Antibody mutations against a Chloroflexota response regulatory domain

A loop phenylalanine, set among leucines and acidic side chains, marked the site on our target, a response regulatory domain-containing protein from a Chloroflexota bacterium.

The target sequence: MSRARVLLLEDDMALRGLLHEALVAEDFDVLGFENVEDLRAAAADGGGDIIVADFWGGGQRTLLDSDRQEIQDLARMLPMILLTGRIWAAETSADELGARALIRKPFDLDDLLQTVEQIVQS

The starting antibody Fv: VH: EVQLQQSGPELVKPGASVKISCKASGYTFRRGIINWVKQSPEKSLEWIGEMYVRKDKITYNQNFKAKATLTVDQSSSTAYMQLKSLTSEDSAVYYCARGIIIYDSYAGVYFGVWGTGTTVTVSS VL: DIQMTQSPASLSASVGATVTITCRTSENIENLLAWYQQRQGKSPQLLVYAASRLADGVPSRFSGSGSGTQYSLKINSLQSEDVARYYCQHAYRGRSTFGGGTQLEIK

Every structure and outcome here was predicted by a model, and none was tested experimentally. Numbering is sequential along each chain; H: and L: mark the heavy and light chains, and unprefixed residues belong to the target.

At the start, CDR-H3 lay along that phenylalanine, F107, forming backbone hydrogen bonds with it and with L109. Around it, the antibody's arginines and a lysine formed salt bridges with the target.

Trial 1. L:E30Y, in CDR-L1, made the antibody more likely to bind, by the model, and was carried forward. Neither side chain touched the target consistently, so contacts did not explain the gain. Shedding a negative charge may have suited this acidic target.

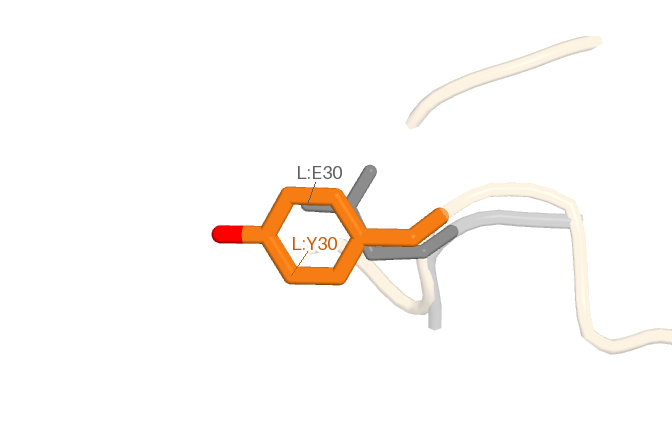
L:E30Y, old side chain gray and new orange, with no target residue (blue in other close-ups) near enough to draw. Each close-up shows one of several predicted models, with close polar atoms joined by dashes; some don't hold up in repeat predictions, and the text doesn't count them.

Trial 2. With H:R31F+H:S105I, predicted binding became less likely than for the best design so far. In CDR-H1, H:F31 packed against E26, D110 and Q114 but gave up the arginine's salt bridges to E26 and E117, a plausible cost. In CDR-H3, H:I105 only grazed L15, as the serine had.

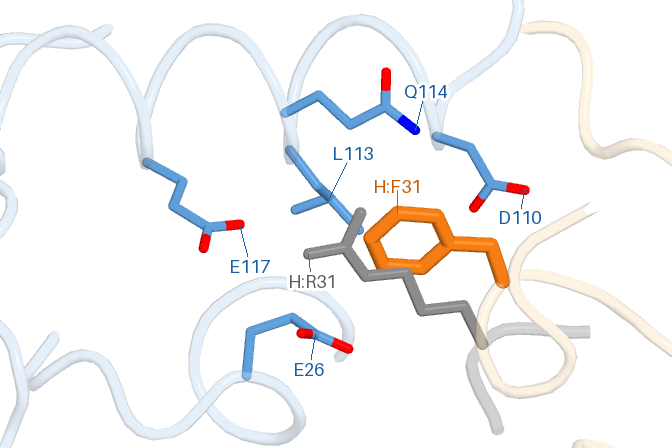
H:R31F beside target E26, D110, Q114 and E117.

Trial 3. H:R31K left the design far less likely to bind, by the model. The arginine had bridged E26 and E117; with lysine, the antibody could not be placed reliably. Since the charge was unchanged, arginine's reach or shape may have mattered in this background.

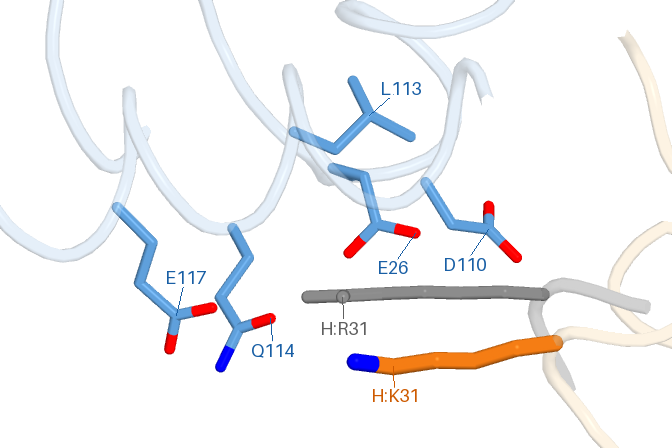
H:R31K with target E26, L113 and E117.

Trial 4. The model judged H:R54Y+H:I100L+H:Y103F far less likely to bind. The mutations removed the CDR-H2 charge that paired with D27, reshaped the side chain against D108, and deleted the hydroxyl that bonded to E10 and D54. No dependable complex emerged, and the blame could not be divided.

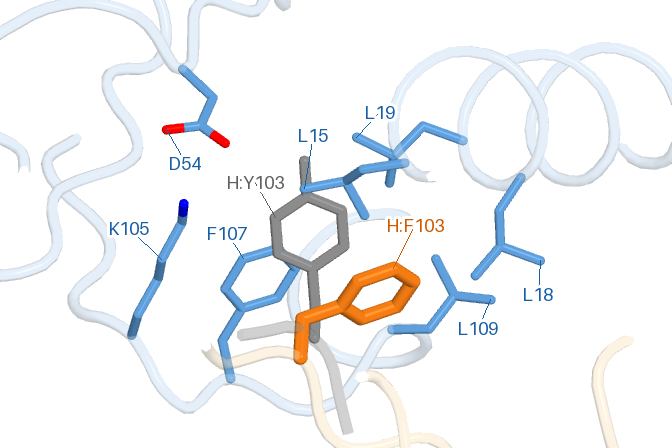
H:Y103F among target L15, L19, D54 and F107.

Trial 5. For H:R31F+H:I102L+L:R93G, the computed likelihood of binding fell sharply, and the docking was uncertain. Gone were arginines that had paired with E26, E117 and, from CDR-L3, E21, along with the isoleucine against P106 and D108. Lost charge or altered fit could have been responsible.

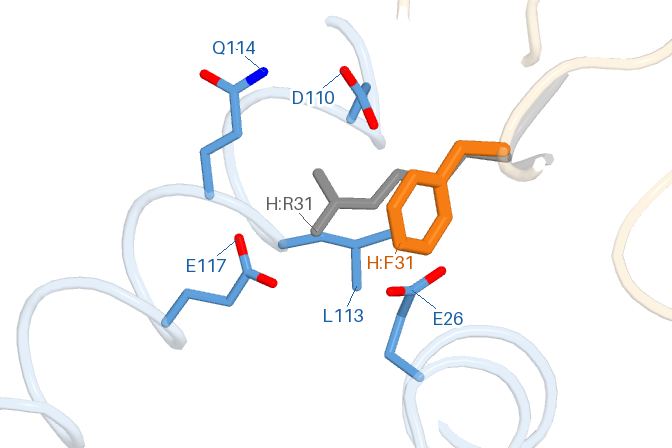
H:R31F laid onto the earlier design's pose, with target E26, D110 and E117.

Trial 6. H:I101Y+H:Y103F, both in CDR-H3, was about as likely to bind as the best design so far, by the model, and was not kept. Both backbone hydrogen bonds survived, and H:Y101 still rested on L109. H:F103 lost the bonds to E10 and D54 and the contact with K105, but reached L18 and L109, suggesting that hydrophobic packing could replace polar contacts.

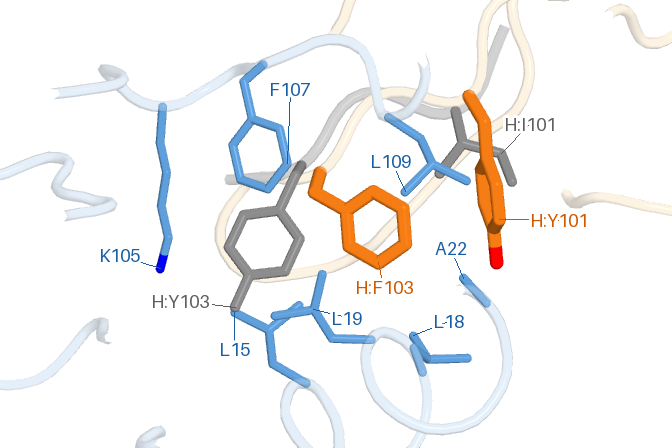
H:I101Y+H:Y103F with target L15, L18, F107 and L109.

Trial 7. H:Y103W made binding much less likely in the prediction, with no trustworthy placement. The tyrosine had fitted among L15, L19, K105 and F107, and the larger indole probably exceeded the room in that pocket.

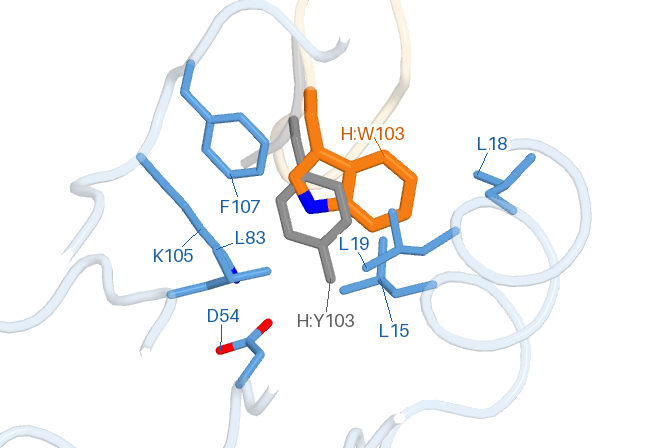
H:Y103W among target L15, L19, L83 and F107.

Trial 8. H:R54H+H:I101E+H:Y103R came out far less likely to bind, by the model, which found no convincing arrangement. Charges replaced side chains that had packed against L109 and the pocket, and D27 lost its arginine partner. Burying charge is costly and was a plausible cause, though no mutation was isolated.

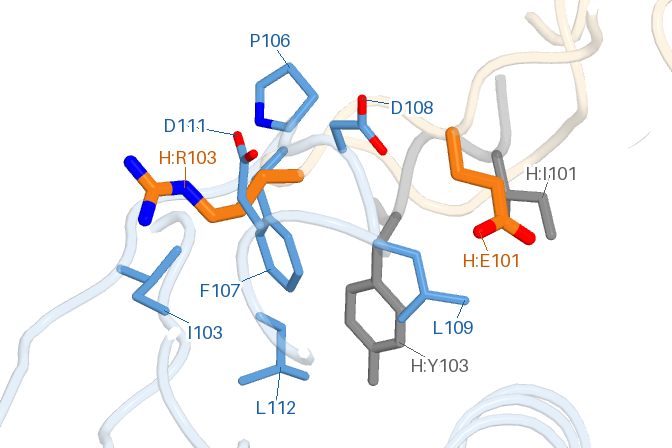
H:I101E+H:Y103R laid onto the earlier design's pose, with target P106, F107, D108 and L109.

Trial 9. After H:R30Y+H:K57N+H:A107W, modelled binding was far less likely and the complex unresolved. H:R30 had formed a salt bridge with E26, while H:K57 had only brushed E21, and H:A107 only L15 and L18. Losing positive charge may have hurt, as may crowding those leucines with tryptophan.

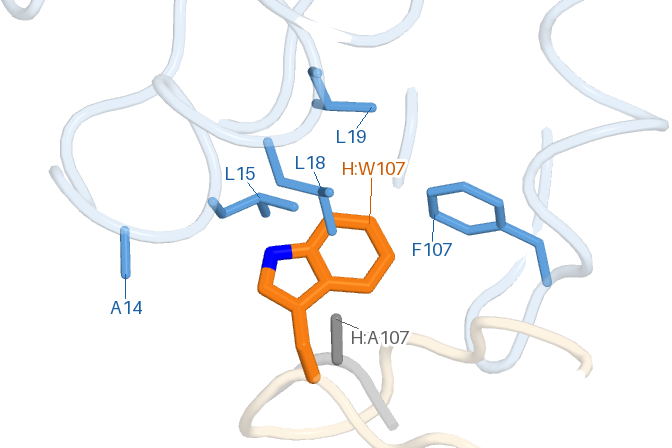
H:A107W near target A14, L15 and L18.

Trial 10. H:I102Y gave a design that the model rated far less likely to bind and could not dock with confidence. This CDR-H3 isoleucine had lain against P106 and D108, between the residues making backbone hydrogen bonds. A bulky ring might have disturbed that close approach.

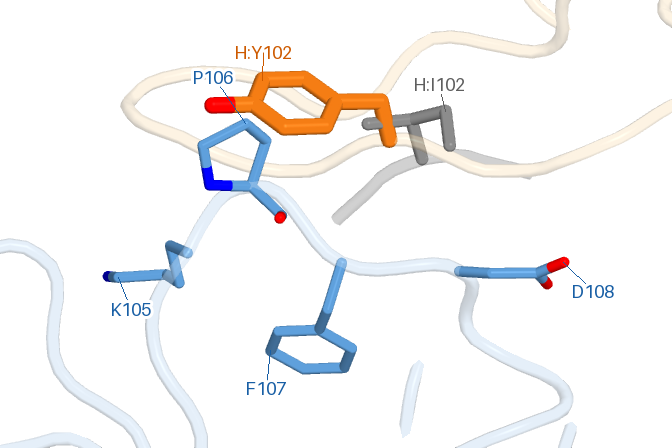
H:I102Y laid onto the earlier design's pose, with target K105, P106, F107 and D108.

Trial 11. H:R30Q+H:I102F greatly lowered the predicted chance of binding, leaving no reliable structure. Glutamine could not supply the salt bridge to E26. Phenylalanine again put a ring where isoleucine had met P106 and D108, consistent with crowding, although the two effects were not separated.

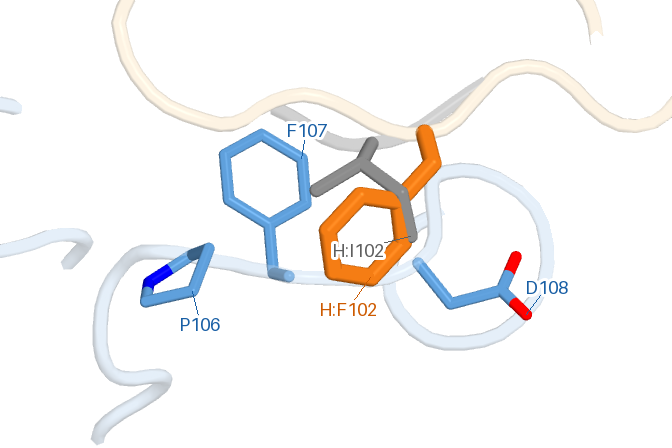
H:I102F with target P106, F107 and D108.

Trial 12. H:R31K+H:Y103I+L:R93K was more likely to bind, by the model, and became the best design so far. H:I103 gave up the bonds to E10 and D54, kept the backbone bond to F107, and packed against L15, L19, F107 and L109. H:K31 paired with E26 alone, and L:K93 lost E21. Elsewhere, L:A50 met P106 and H:K55 left A25. Because H:R31K alone had fared badly, its companions apparently compensated, perhaps through isoleucine's fit among the leucines.

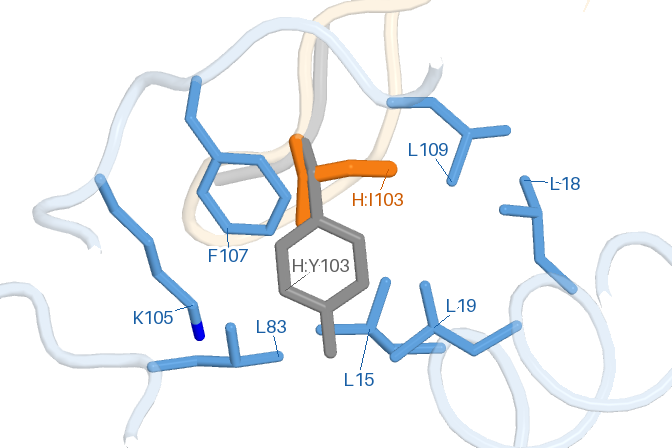
H:Y103I among target L15, L19, F107 and L109.

Trial 13. L:R53F, in CDR-L2, left the modelled likelihood of binding essentially unchanged and was not adopted. The ring still packed against P106 but lost the arginine's hydrogen bond to that residue's backbone, so the bond seemed dispensable here.

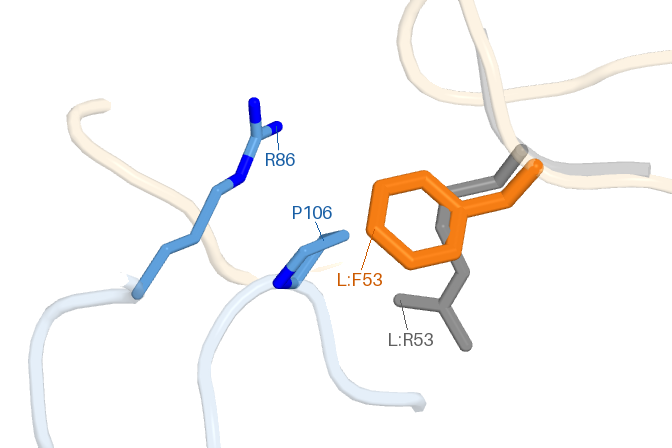
L:R53F beside target R86 and P106.

Trial 14. With H:I100R, in CDR-H3, the model found binding about equally likely, so isoleucine stayed. That isoleucine by now had no steady contact, whereas arginine formed a salt bridge with D108. The cost of stripping water from both charges may have cancelled the benefit.

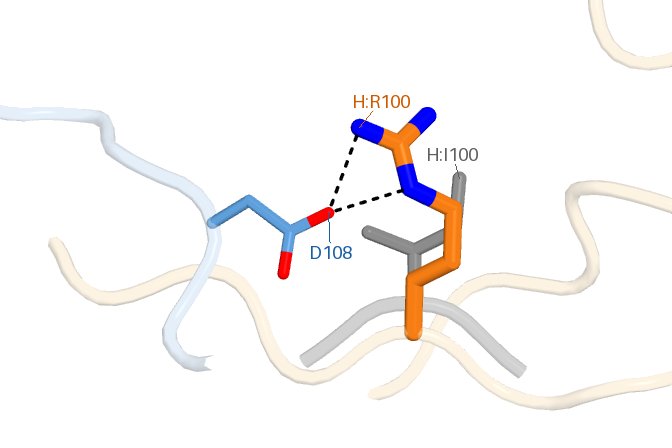
H:I100R with target D108.

Trial 15. H:I101F+L:A50V was predicted to be far less likely to bind. H:F101 kept its packing and backbone bond with L109 and added L18. However, L:V50 in CDR-L2 only skimmed P106, where alanine had packed, and H:I102 lost that proline too. Loosening around P106 could have explained the drop.

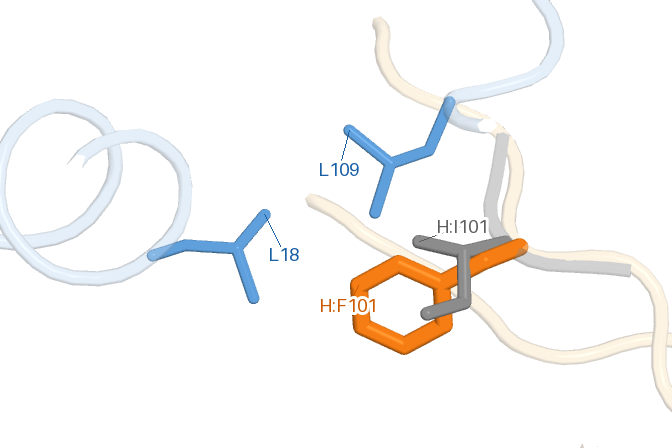
H:I101F beside target L18 and L109.

Trial 16. H:R98K+H:I101P, both in CDR-H3, made the design much less likely to bind, by the model. The shorter lysine lost the salt bridge to D110. Proline retained the packing and backbone bond with L109, presumably through its carbonyl. The missing bridge or a constrained loop may have been the cost.

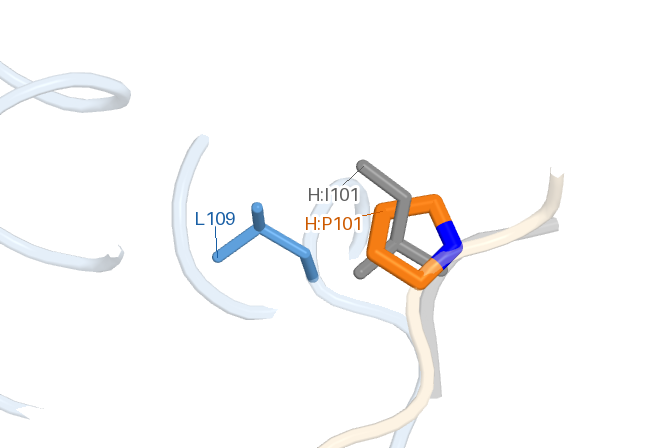
H:I101P with target L109.

Trial 17. With H:R54N+L:Y49G, the antibody was more likely to bind, by the model, and both mutations were kept. H:N54 gave up the arginine's packing against A25, and the framework residue L:49 had no consistent contact before or after. L:R53 gained packing against F107 and a salt bridge to D111, while H:I102 lost D108 and H:I103 lost L109. Removing the tyrosine perhaps let CDR-L2 settle differently, but neither mutation was tested alone.

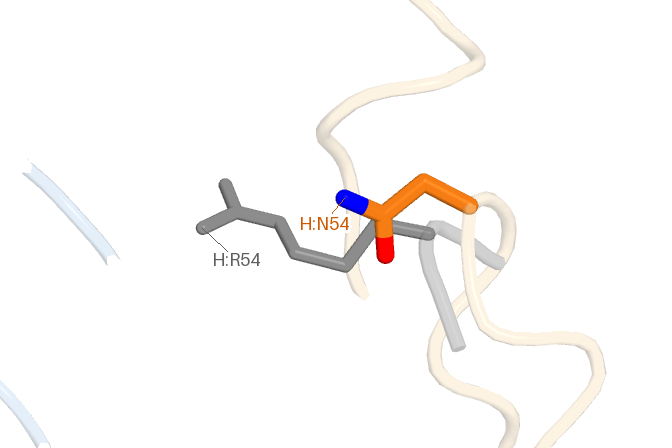
H:R54N, with the old binder laid onto the new pose and no target residue near enough to draw.

That design was the best overall, carrying H:R31K+H:R54N+H:Y103I+L:E30Y+L:Y49G+L:R93K. By the model, it was far more likely to bind than the starting antibody, and its interface was predicted with confidence.

The final sequence: VH: EVQLQQSGPELVKPGASVKISCKASGYTFRKGIINWVKQSPEKSLEWIGEMYVNKDKITYNQNFKAKATLTVDQSSSTAYMQLKSLTSEDSAVYYCARGIIIIDSYAGVYFGVWGTGTTVTVSS VL: DIQMTQSPASLSASVGATVTITCRTSENIYNLLAWYQQRQGKSPQLLVGAASRLADGVPSRFSGSGSGTQYSLKINSLQSEDVARYYCQHAYKGRSTFGGGTQLEIK

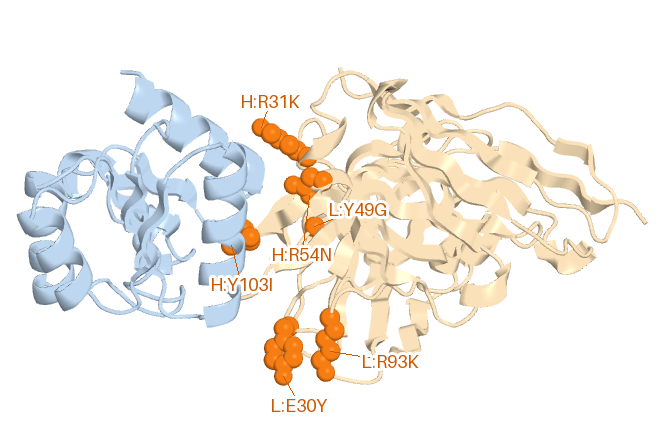
The whole final complex, target pale blue and binder pale orange, with side chains that differ from the start as orange spheres.

So what did this target want? The predictions favored a CDR-H3 that bonded backbone to backbone with L109 and F107, from H:101 and H:103, and presented compact hydrophobic side chains. Isoleucine served at H:101 against L109, at H:102 against P106, and at H:103 against L15 and F107, although H:Y101 together with H:F103 was tolerated. H:D104, the small L:A50 and L:R53 also packed around P106.

Around that core, the favored design set positive charges against the target's acids: H:K31 with E26, H:K55 with E21, H:R98 with D110 and L:R53 with D111. An added bridge to D108 brought no clear gain.

The predictions argued most directly against tryptophan at H:103 and tyrosine at H:102. Less directly, through combined mutations, they disfavored other replacements of H:I102, charges at H:101 and H:103, looser packing around P106, and loss of the bridges to E26 or D110. Even exchanging arginine for lysine at H:31 fared differently depending on the mutations that came with it.